# Substitutions in a minibinder against a DUF3368 domain-containing protein

The target is a DUF3368 domain-containing protein from Chloroflexota.

Target sequence: MKRIVVCDTGPLLHLSEAGAVHLLAEMGDVYVPPLVVAEFEANSQGWSLPQWAKEIELEKTARQKVERWIQTNQIDEGEAEAIELALQVHADWLLTDDAVARQFAESLGLEVHGSVGALLWGVAMGHIDDRQVARRLLDNLANSTLWVSERVISAAEKAIDNLFE

Starting binder: MTRKEKIELITEIFNSQISIIKKFIEENADNDGSAPVKKAKKLLKIVRKKKRRALADLYPGEFSQ

Predicted starting complex, target first:
């Protein structure tokens, strides 16, 4: 059975900047809401939305919840749409790089991962099977538009070393 | 068990096996082309792959920031 994955703009953009966006297709069926498509296309200079990413419309009741969440929380419309789509399609994973969106989504029972986690998953599954390549992709993420602490990067480096030990 | 504790235990179990195999290869370096050394190198690749697969779905949650 293929995993159902809903992806926010952040991981699409950051993994594209790092040269690792193909890892998302390996995870399963990737769904994105319309606003994420629009945001990715507005912010990606030279990248088209990957053909394996499926744009899925929100149902009417989900849109009403999105509007309320934007008004009452510190999440933006794209994040709210991704979270609601994940609930709508019973996603196995939601991908976002925003800490506030992650905490809100986790409070709703969603399993949430980010760009660094996606890279480590790809290494562990053998989709990245060379240590030097894995470290280079992590360095690319650290130098992308992704906001990530040195603590997280250092822990990820240790995780890559462990996976190749 | 927490996610971190699972990662540590799984790593310890597999690294113990890896250490034994690596020691055998090291002790028989003068016979690097022999059948036993070739079999040990193949087993090392298998054990490493199993370790990675056991950890694959645990690591994403550990680095979700």
């Amino acid at each position: 059975m293929k995993r159902i994955v809903v992806c926010d703009t952040g991981p699409l953009l950051h993994l594209s900047e790092a040269g690792a966006v193909h890892l998302l297709a390996e995870m399963g069926d990737v769904y994105v809401p319309p606003l994420v498509v629009a945001e990715f296309e507005a912010n990606s200079q030279g990248w088209s939305l990957p053909q394996w990413a499926k744009e899925i419309e929100l149902e009417k009741t989900a849109r009403q919840k999105v509007e309320r969440w934007i008004q009452t929380n510190q999440i933006d419309e794209g994040e709210a749409e991704a979270i609601e789509l994940a609930l709508q399609v019973h996603a196995d994973w939601l991908l976002t790089d925003d800490a506030v969106a992650r905490q809100f989504a986790e409070s709703l029972g969603l399993e949430v991962h980010g760009s660094v986690g996606a890279l480590l998953w790809g290494v562990a599954m053998g989709h990245i099977d060379d240590r030097q390549v894995a470290r280079r992709l992590l360095d690319n993420l650290a130098n992308s538009t992704l906001w990530v602490s040195e603590r997280v990067i250092s822990a990820a480096e240790k995780a890559i070393d462990n996976l190749f030990e | 068990m927490t996610r971190k504790e699972k990662i540590e235990l799984i790593t310890e179990i597999f690294n113990s096996q890896i250490s034994i195999i690596k020691k055998f290869i090291e002790e028989n370096a003068d016979n690097d082309g022999s059948a036993p050394v070739k079999k040990a190198k193949k087993l090392l690749k298998i054990v490493r792959k199993k370790k990675r697969r056991a950890l694959a779905d645990l690591y994403p949650g550990e680095f979700s920031q």

All structures and effects on binding described here are predictions, not measurements.

## p.Lys51Gln, p.Ala56Ile and p.Gly61Asp

Predicted affinity falls, so the starting binder remains the working design. Its Lys51 hydrogen-bonds to target Asn162, Ala56 rests against target Ala124 and Met125, and the Gly61 backbone bonds to target His113. Larger side chains at 56 and 61 may crowd the helix, but the variant cannot be placed reliably.

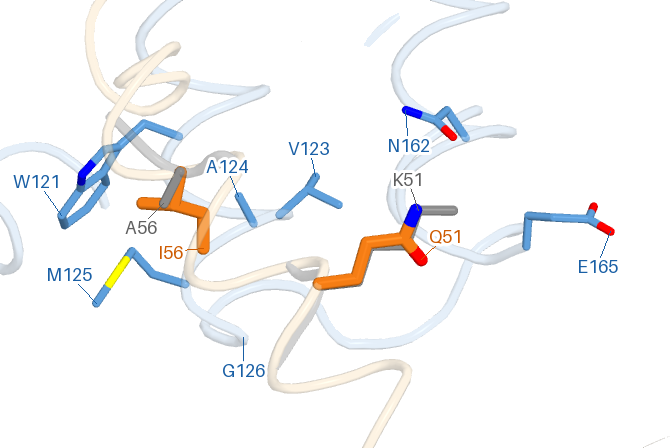
p.Ala56Ile and p.Lys51Gln are overlaid on the earlier pose, with old side chains gray, new ones orange, and target residues, including Ala124, Met125 and Asn162, blue. Only one of the repeated predictions is pictured each time, with dashes for its possible hydrogen bonds; only those that persist from model to model count as bonds in the text.

## p.Leu55Asn and p.Tyr59Phe

This variant is predicted to bind more weakly and is dropped. Binder Leu55 and Tyr59 both cover target Leu163, and Tyr59 hydrogen-bonds to target Asn162. The new pose is uncertain, but asparagine is a poor partner for leucine, and phenylalanine lacks tyrosine's hydroxyl.

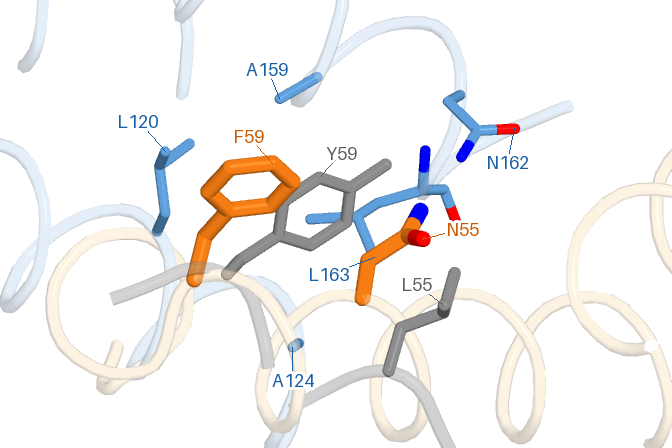
p.Tyr59Phe and p.Leu55Asn are overlaid on the earlier pose beside target Ala159, Asn162 and Leu163.

## p.Asp30Lys, p.Ala54Val and p.Asp57Glu

Predicted binding is much stronger, and this variant becomes the working design. None of the new residues contacts the target steadily, and binder position 57 gives up its salt bridge to target Arg3 and hydrogen bond to Trp121. Binder Tyr59 and Phe63 gain packing against target Leu120 and Val152, respectively, while binder Gly61 and Ser64 lose contacts. Better hydrophobic burial may contribute, but no single substitution can be credited.

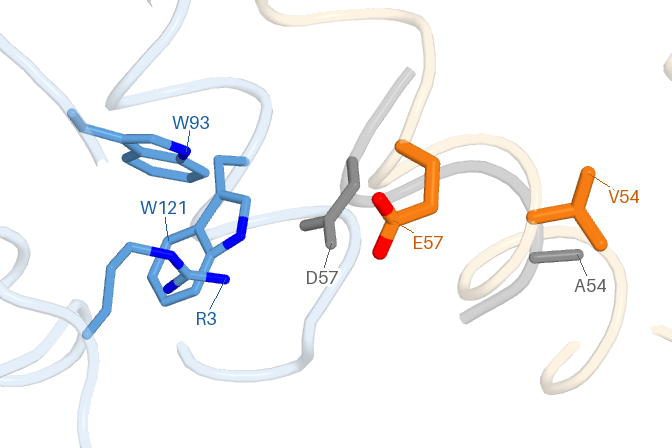
p.Asp57Glu and p.Ala54Val are shown with target Arg3, Trp93 and Trp121.

## p.Pro60Arg and p.Gln65Leu

The pair is expected to hurt greatly and is rejected. Binder Pro60 nestles among target His113, Gly117 and Trp121, whereas binder Gln65 only grazes target Arg102. A long, charged arginine probably suits proline's compact site poorly, although no dependable pose supports this.

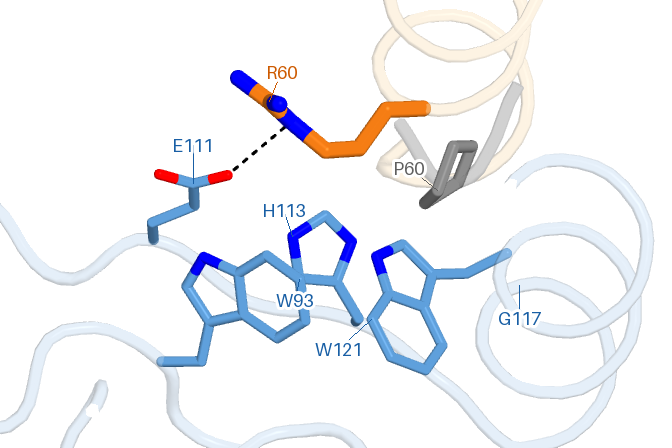
p.Pro60Arg is shown with target His113, Gly117 and Trp121.

## p.Arg53Tyr and p.Pro60Phe

Predicted binding is weaker, leaving the working design unchanged. Binder Phe60 keeps proline's partners and also reaches target Met27 and Trp93. However, binder positions 53 and 56 lose target Met125, Tyr59 loses target Leu120, and Phe63 loses target Ala159. Extra packing in one place may come at the expense of the rest of the helix.

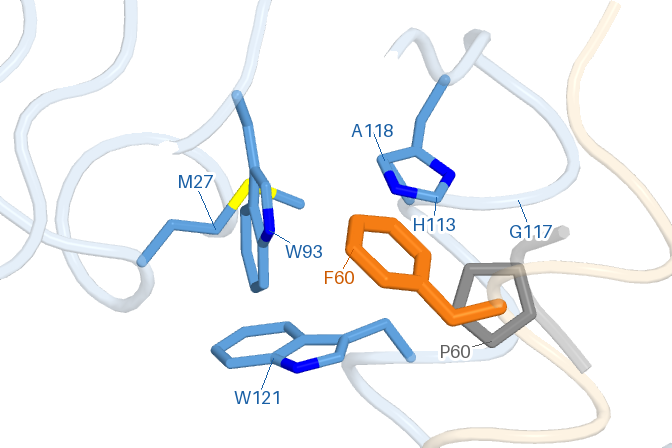
p.Pro60Phe is shown with target Met27, Trp93, His113 and Trp121.

## p.Thr11Tyr and p.Arg48Lys

Predicted affinity falls sharply, and neither substitution is kept. Binder Thr11 hydrogen-bonds to target Asn162, and binder Arg48 to the backbone of target Glu165. Tyrosine may be too bulky, and lysine offers fewer bonding geometries than arginine, but the new contacts are unresolved.

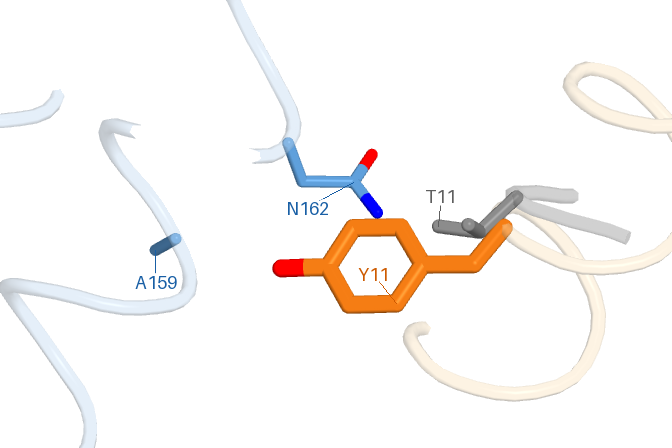
p.Thr11Tyr is shown with target Ala159 and Asn162.

## p.Tyr59Asn and p.Phe63Trp

This variant is predicted to bind far more weakly and is discarded without a reliable pose. Binder Phe63 fills a hydrophobic pocket of target Val116, Leu120, Val152, Ala155, Ala156 and Ala159, while binder Tyr59 covers the adjoining surface. Asparagine would sacrifice that cover, and tryptophan may overfill the pocket.

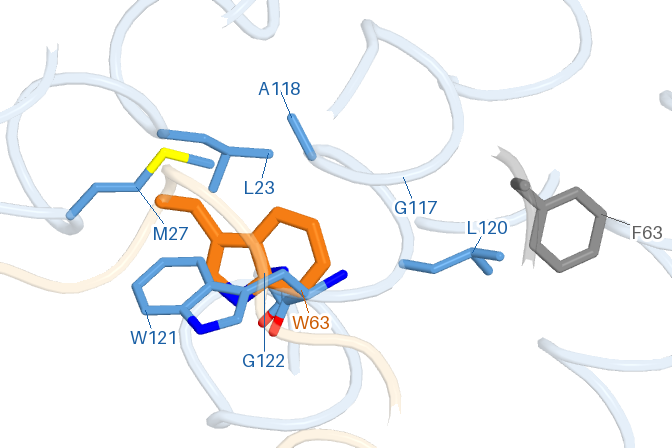
p.Phe63Trp is overlaid on the earlier pose near target Gly117, Leu120 and Trp121.

## p.Arg52Phe, p.Pro60Leu and p.Phe63Arg

Predicted binding is much weaker, so the working design stands. Binder Arg52 lies against target Ala124 and hydrogen-bonds to the Leu163 backbone, a bond that a phenyl ring cannot supply. The pose is uncertain, but binder Leu60 adds bulk and Arg63 would bring charge into the hydrophobic pocket.

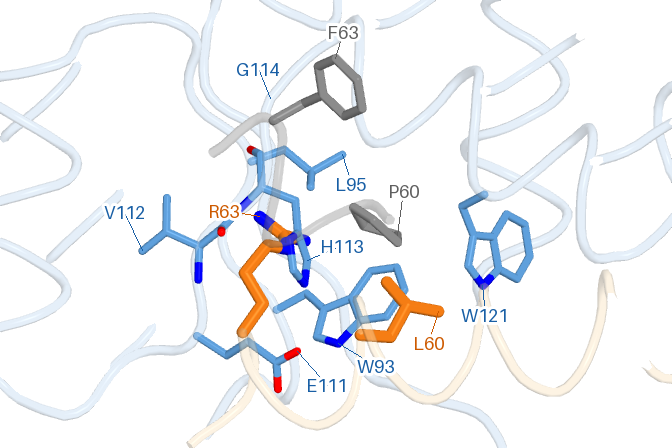
p.Phe63Arg and p.Pro60Leu are overlaid on the earlier pose near target Trp93, His113 and Trp121.

## p.Arg52Trp and p.Gly61Asn

These substitutions are expected to hurt substantially and are set aside. Tryptophan probably cannot reproduce the bond from binder Arg52 to the backbone of target Leu163. Binder Gly61 only brushes target His113, yet may leave little room for asparagine. No trustworthy pose distinguishes these explanations.

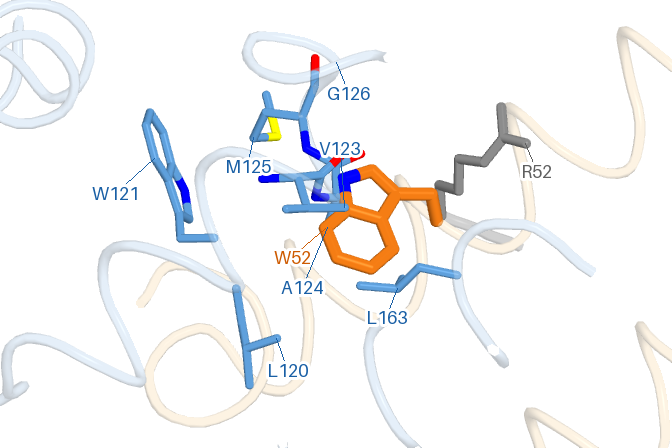
p.Arg52Trp is overlaid on the earlier pose near target Ala124, Met125 and Leu163.

## p.Arg52Phe and p.Tyr59Leu

Predicted affinity falls steeply, and the variant is dropped. Neither new side chain can make the hydrogen bonds from binder Arg52 and Tyr59 to target Leu163 and Asn162. Although the pose is unresolved, hydrophobicity alone seems insufficient at this polar edge.

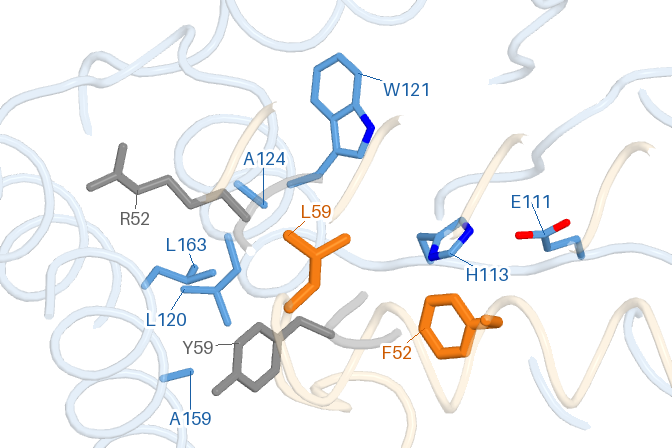
p.Tyr59Leu and p.Arg52Phe are shown with target Leu120, Ala124, Ala159 and Leu163.

## p.Asn15Thr, p.Pro60Asn and p.Phe63Gln

Much weaker binding is predicted, and nothing is carried forward. Binder Asn15 only skims target Asn162 and Glu165, whereas binder Pro60 and Phe63 cover largely nonpolar surface. Burying polar amides there would probably be costly, though the variant's placement is unclear.

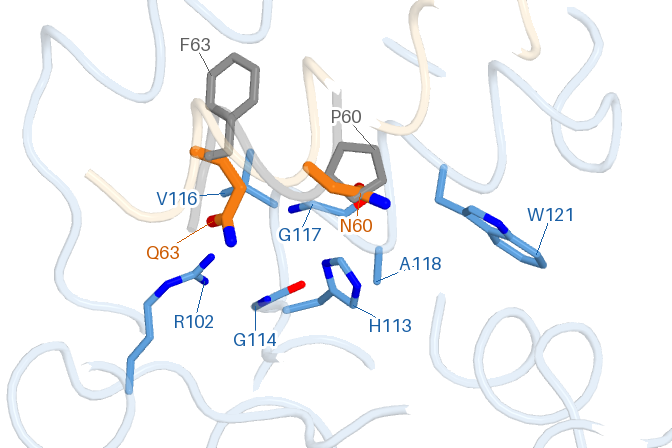
p.Phe63Gln and p.Pro60Asn are shown with target His113, Val116, Gly117 and Trp121.

## p.Arg52Gln and p.Phe63Trp

The variant is predicted to bind much more weakly and is rejected. Glutamine can hydrogen-bond, but may lack the reach of binder Arg52 toward target Leu163. Tryptophan may again be too large for the Phe63 pocket. Neither is isolated, and the new contacts are uncertain.

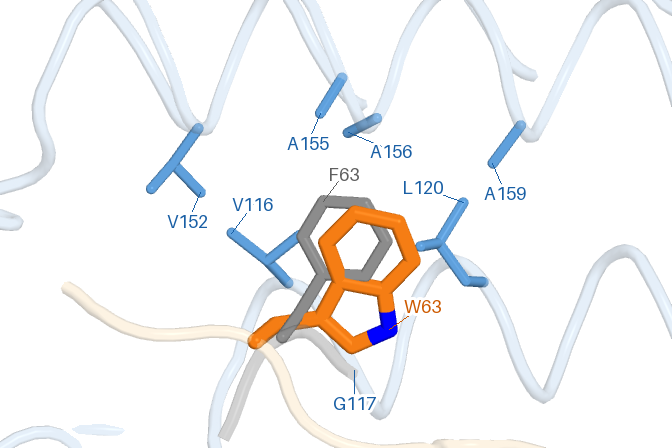
p.Phe63Trp is shown with target Val116, Leu120, Val152 and Ala159.

## p.Glu57Asp, p.Pro60Ala and p.Gly61Ala

Predicted affinity rises, and all three substitutions enter the working design. Binder Asp57 recovers the salt bridge to target Arg3 and hydrogen bond to Trp121, and also rests against target Trp93. Binder Ala60 retains packing with target His113 and Trp121 and adds a backbone hydrogen bond to His113, while binder Ala61 stays marginal and Ser64 loses a hydrogen bond. The shorter acid appears better positioned, and alanines may steady the helix, but their contributions cannot be separated.

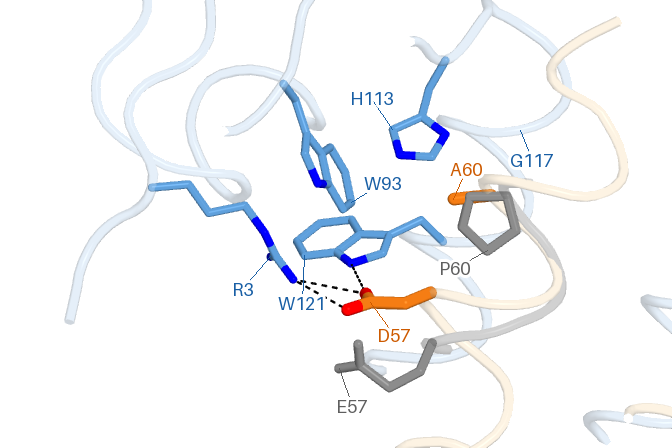
p.Pro60Ala and p.Glu57Asp are shown with target Arg3, Trp93, His113 and Trp121.

## p.Asp57Trp, p.Phe63Met and p.Gln65Glu

This combination is expected to hurt severely and is not kept. Tryptophan cannot replace the salt bridge from binder Asp57 to target Arg3, and flexible methionine may fill the Phe63 pocket less well than a ring. Binder Gln65 has little contact to lose. No reliable pose emerges.

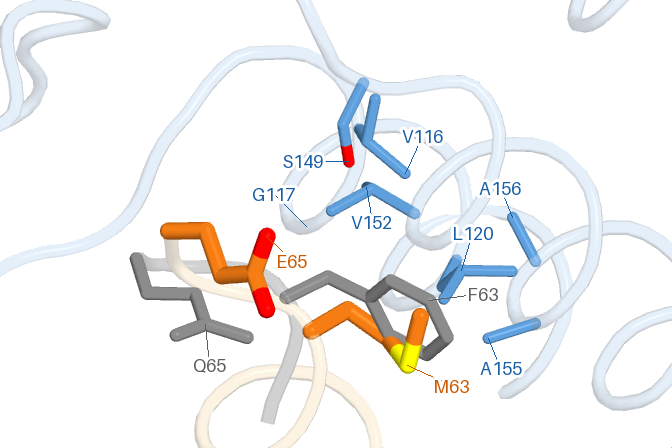
p.Phe63Met and p.Gln65Glu are shown with target Val116, Leu120, Ser149 and Val152.

## p.Thr11Ile, p.Arg53Glu and p.Tyr59Phe

Predicted binding is far weaker, so the working design stays. Binder Ile11 and Phe59 preserve packing but lack the hydroxyls that bond to target Asn162, and binder Lys51 also loses its hold on that side chain. Binder Glu53 no longer lies against target Met125. Hydrogen bonding around Asn162 therefore appears important, although the charge reversal at 53 may share responsibility.

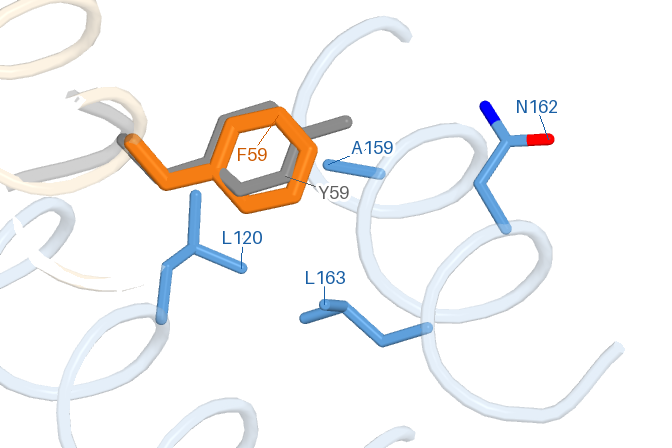
p.Tyr59Phe is shown with target Leu120, Ala159, Asn162 and Leu163.

## p.Lys6Gln and p.Val54Ala

This variant is predicted to bind more tightly and becomes the working design. Neither binder position contacts the target steadily, before or after, so direct contacts do not explain the gain. Binder Arg53 acquires a hydrogen bond to the backbone of target Ala124, perhaps through a small adjustment of the helix.

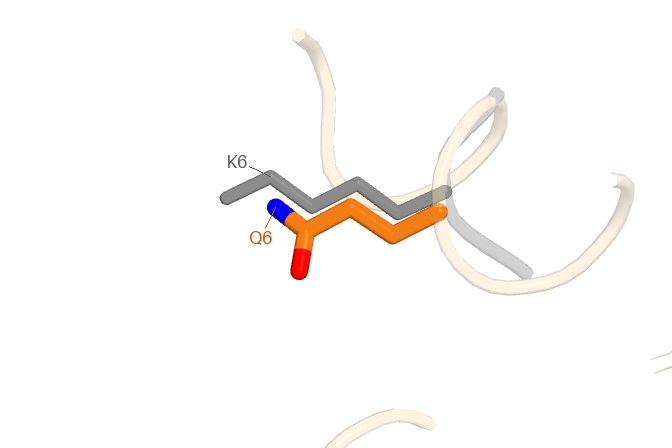
p.Lys6Gln is shown with no target residue close enough to draw.

## p.Tyr59Ala and p.Ser64Asp

Predicted affinity falls greatly, and the pair is discarded. Alanine removes the binder ring that covers target Leu120, Ala159 and Leu163, along with its bond to Asn162. Aspartate adds charge where binder Ser64 meets target His113. Losing the ring is a plausible cause, but the pose is undetermined.

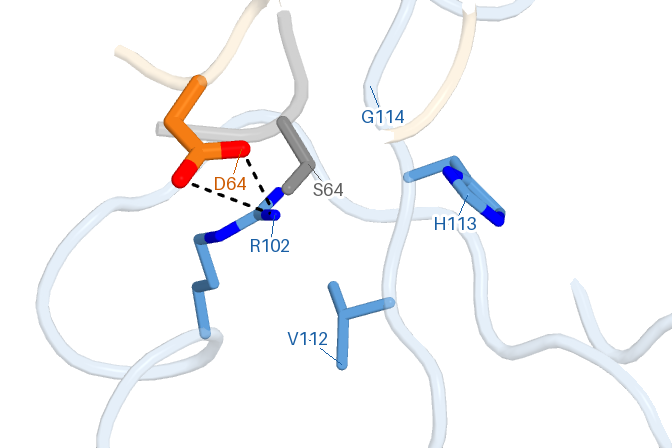
p.Ser64Asp is shown with target Arg102, Val112 and His113.

## p.Asn31Lys, p.Ile46Lys and p.Arg53His

These substitutions are expected to hurt and are not retained. Binder His53 still lies against target Met125 but loses arginine's hydrogen bonds to the Ala124 and Met125 backbone, probably because it is shorter. Binder positions 31 and 46 make no steady target contact, although indirect effects remain possible.

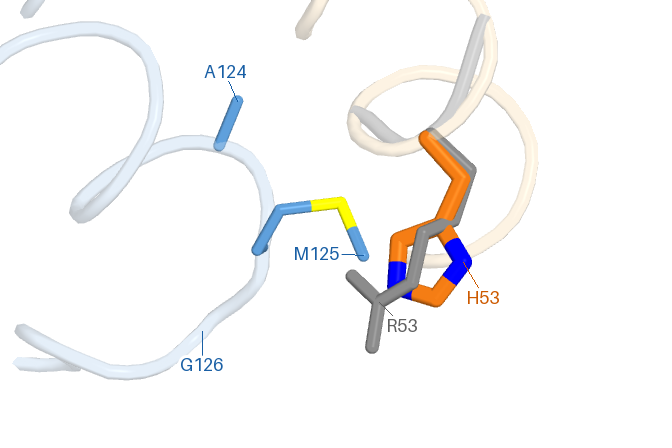
p.Arg53His is shown with target Ala124, Met125 and Gly126.

## p.Arg52Val, p.Arg53Ile and p.Phe63Thr

Predicted binding is much weaker, and the variant is rejected. Valine and isoleucine cannot replace the binder arginines' hydrogen bonds to the target backbone at Leu163, Ala124 and Met125. Threonine would probably leave much of the Phe63 pocket empty, though the complex is not modelled with confidence.

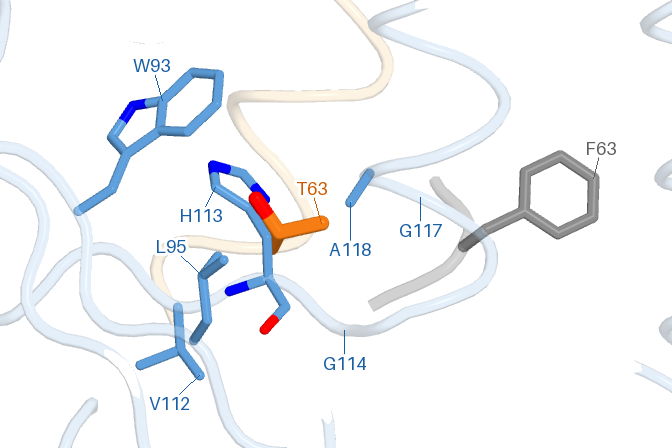
p.Phe63Thr is overlaid on the earlier pose near target Trp93, His113 and Gly117.

## Final design: p.Lys6Gln, p.Asp30Lys, p.Pro60Ala and p.Gly61Ala

The best design is the variant produced by p.Lys6Gln and p.Val54Ala, in which positions 54 and 57 have both returned to their starting residues. It has a confidently modelled interface and is predicted to bind far more tightly than the starting binder.

Final sequence: MTRKEQIELITEIFNSQISIIKKFIEENAKNDGSAPVKKAKKLLKIVRKKKRRALADLYAAEFSQ

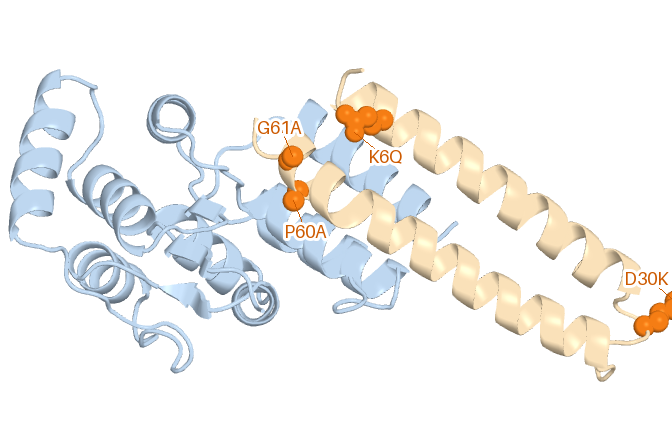
The final complex shows the target in pale blue and the binder in pale orange, with side chains that differ from the start as orange spheres.

The predictions favor a helix that covers the target's hydrophobic surface and hydrogen-bonds along its rim. Binder Phe63 fills the pocket between target Val116, Leu120, Val152 and Ala159, while binder Tyr59 and Leu55 cover target Leu163. Small residues suit binder positions 56, 60 and 61.

At the rim, the predictions favor binder Thr11, Lys51 and the Tyr59 hydroxyl around target Asn162, and arginines at binder positions 48, 52 and 53 that reach the target backbone. Binder Asp57 pairs with target Arg3 and Trp121, although glutamate is tolerated.

Because substitutions always come in groups, these preferences are inferred. The predictions argue against replacing binder Phe63 or Tyr59, enlarging position 60, or trading the rim's hydrogen-bond donors for shorter or purely hydrophobic side chains.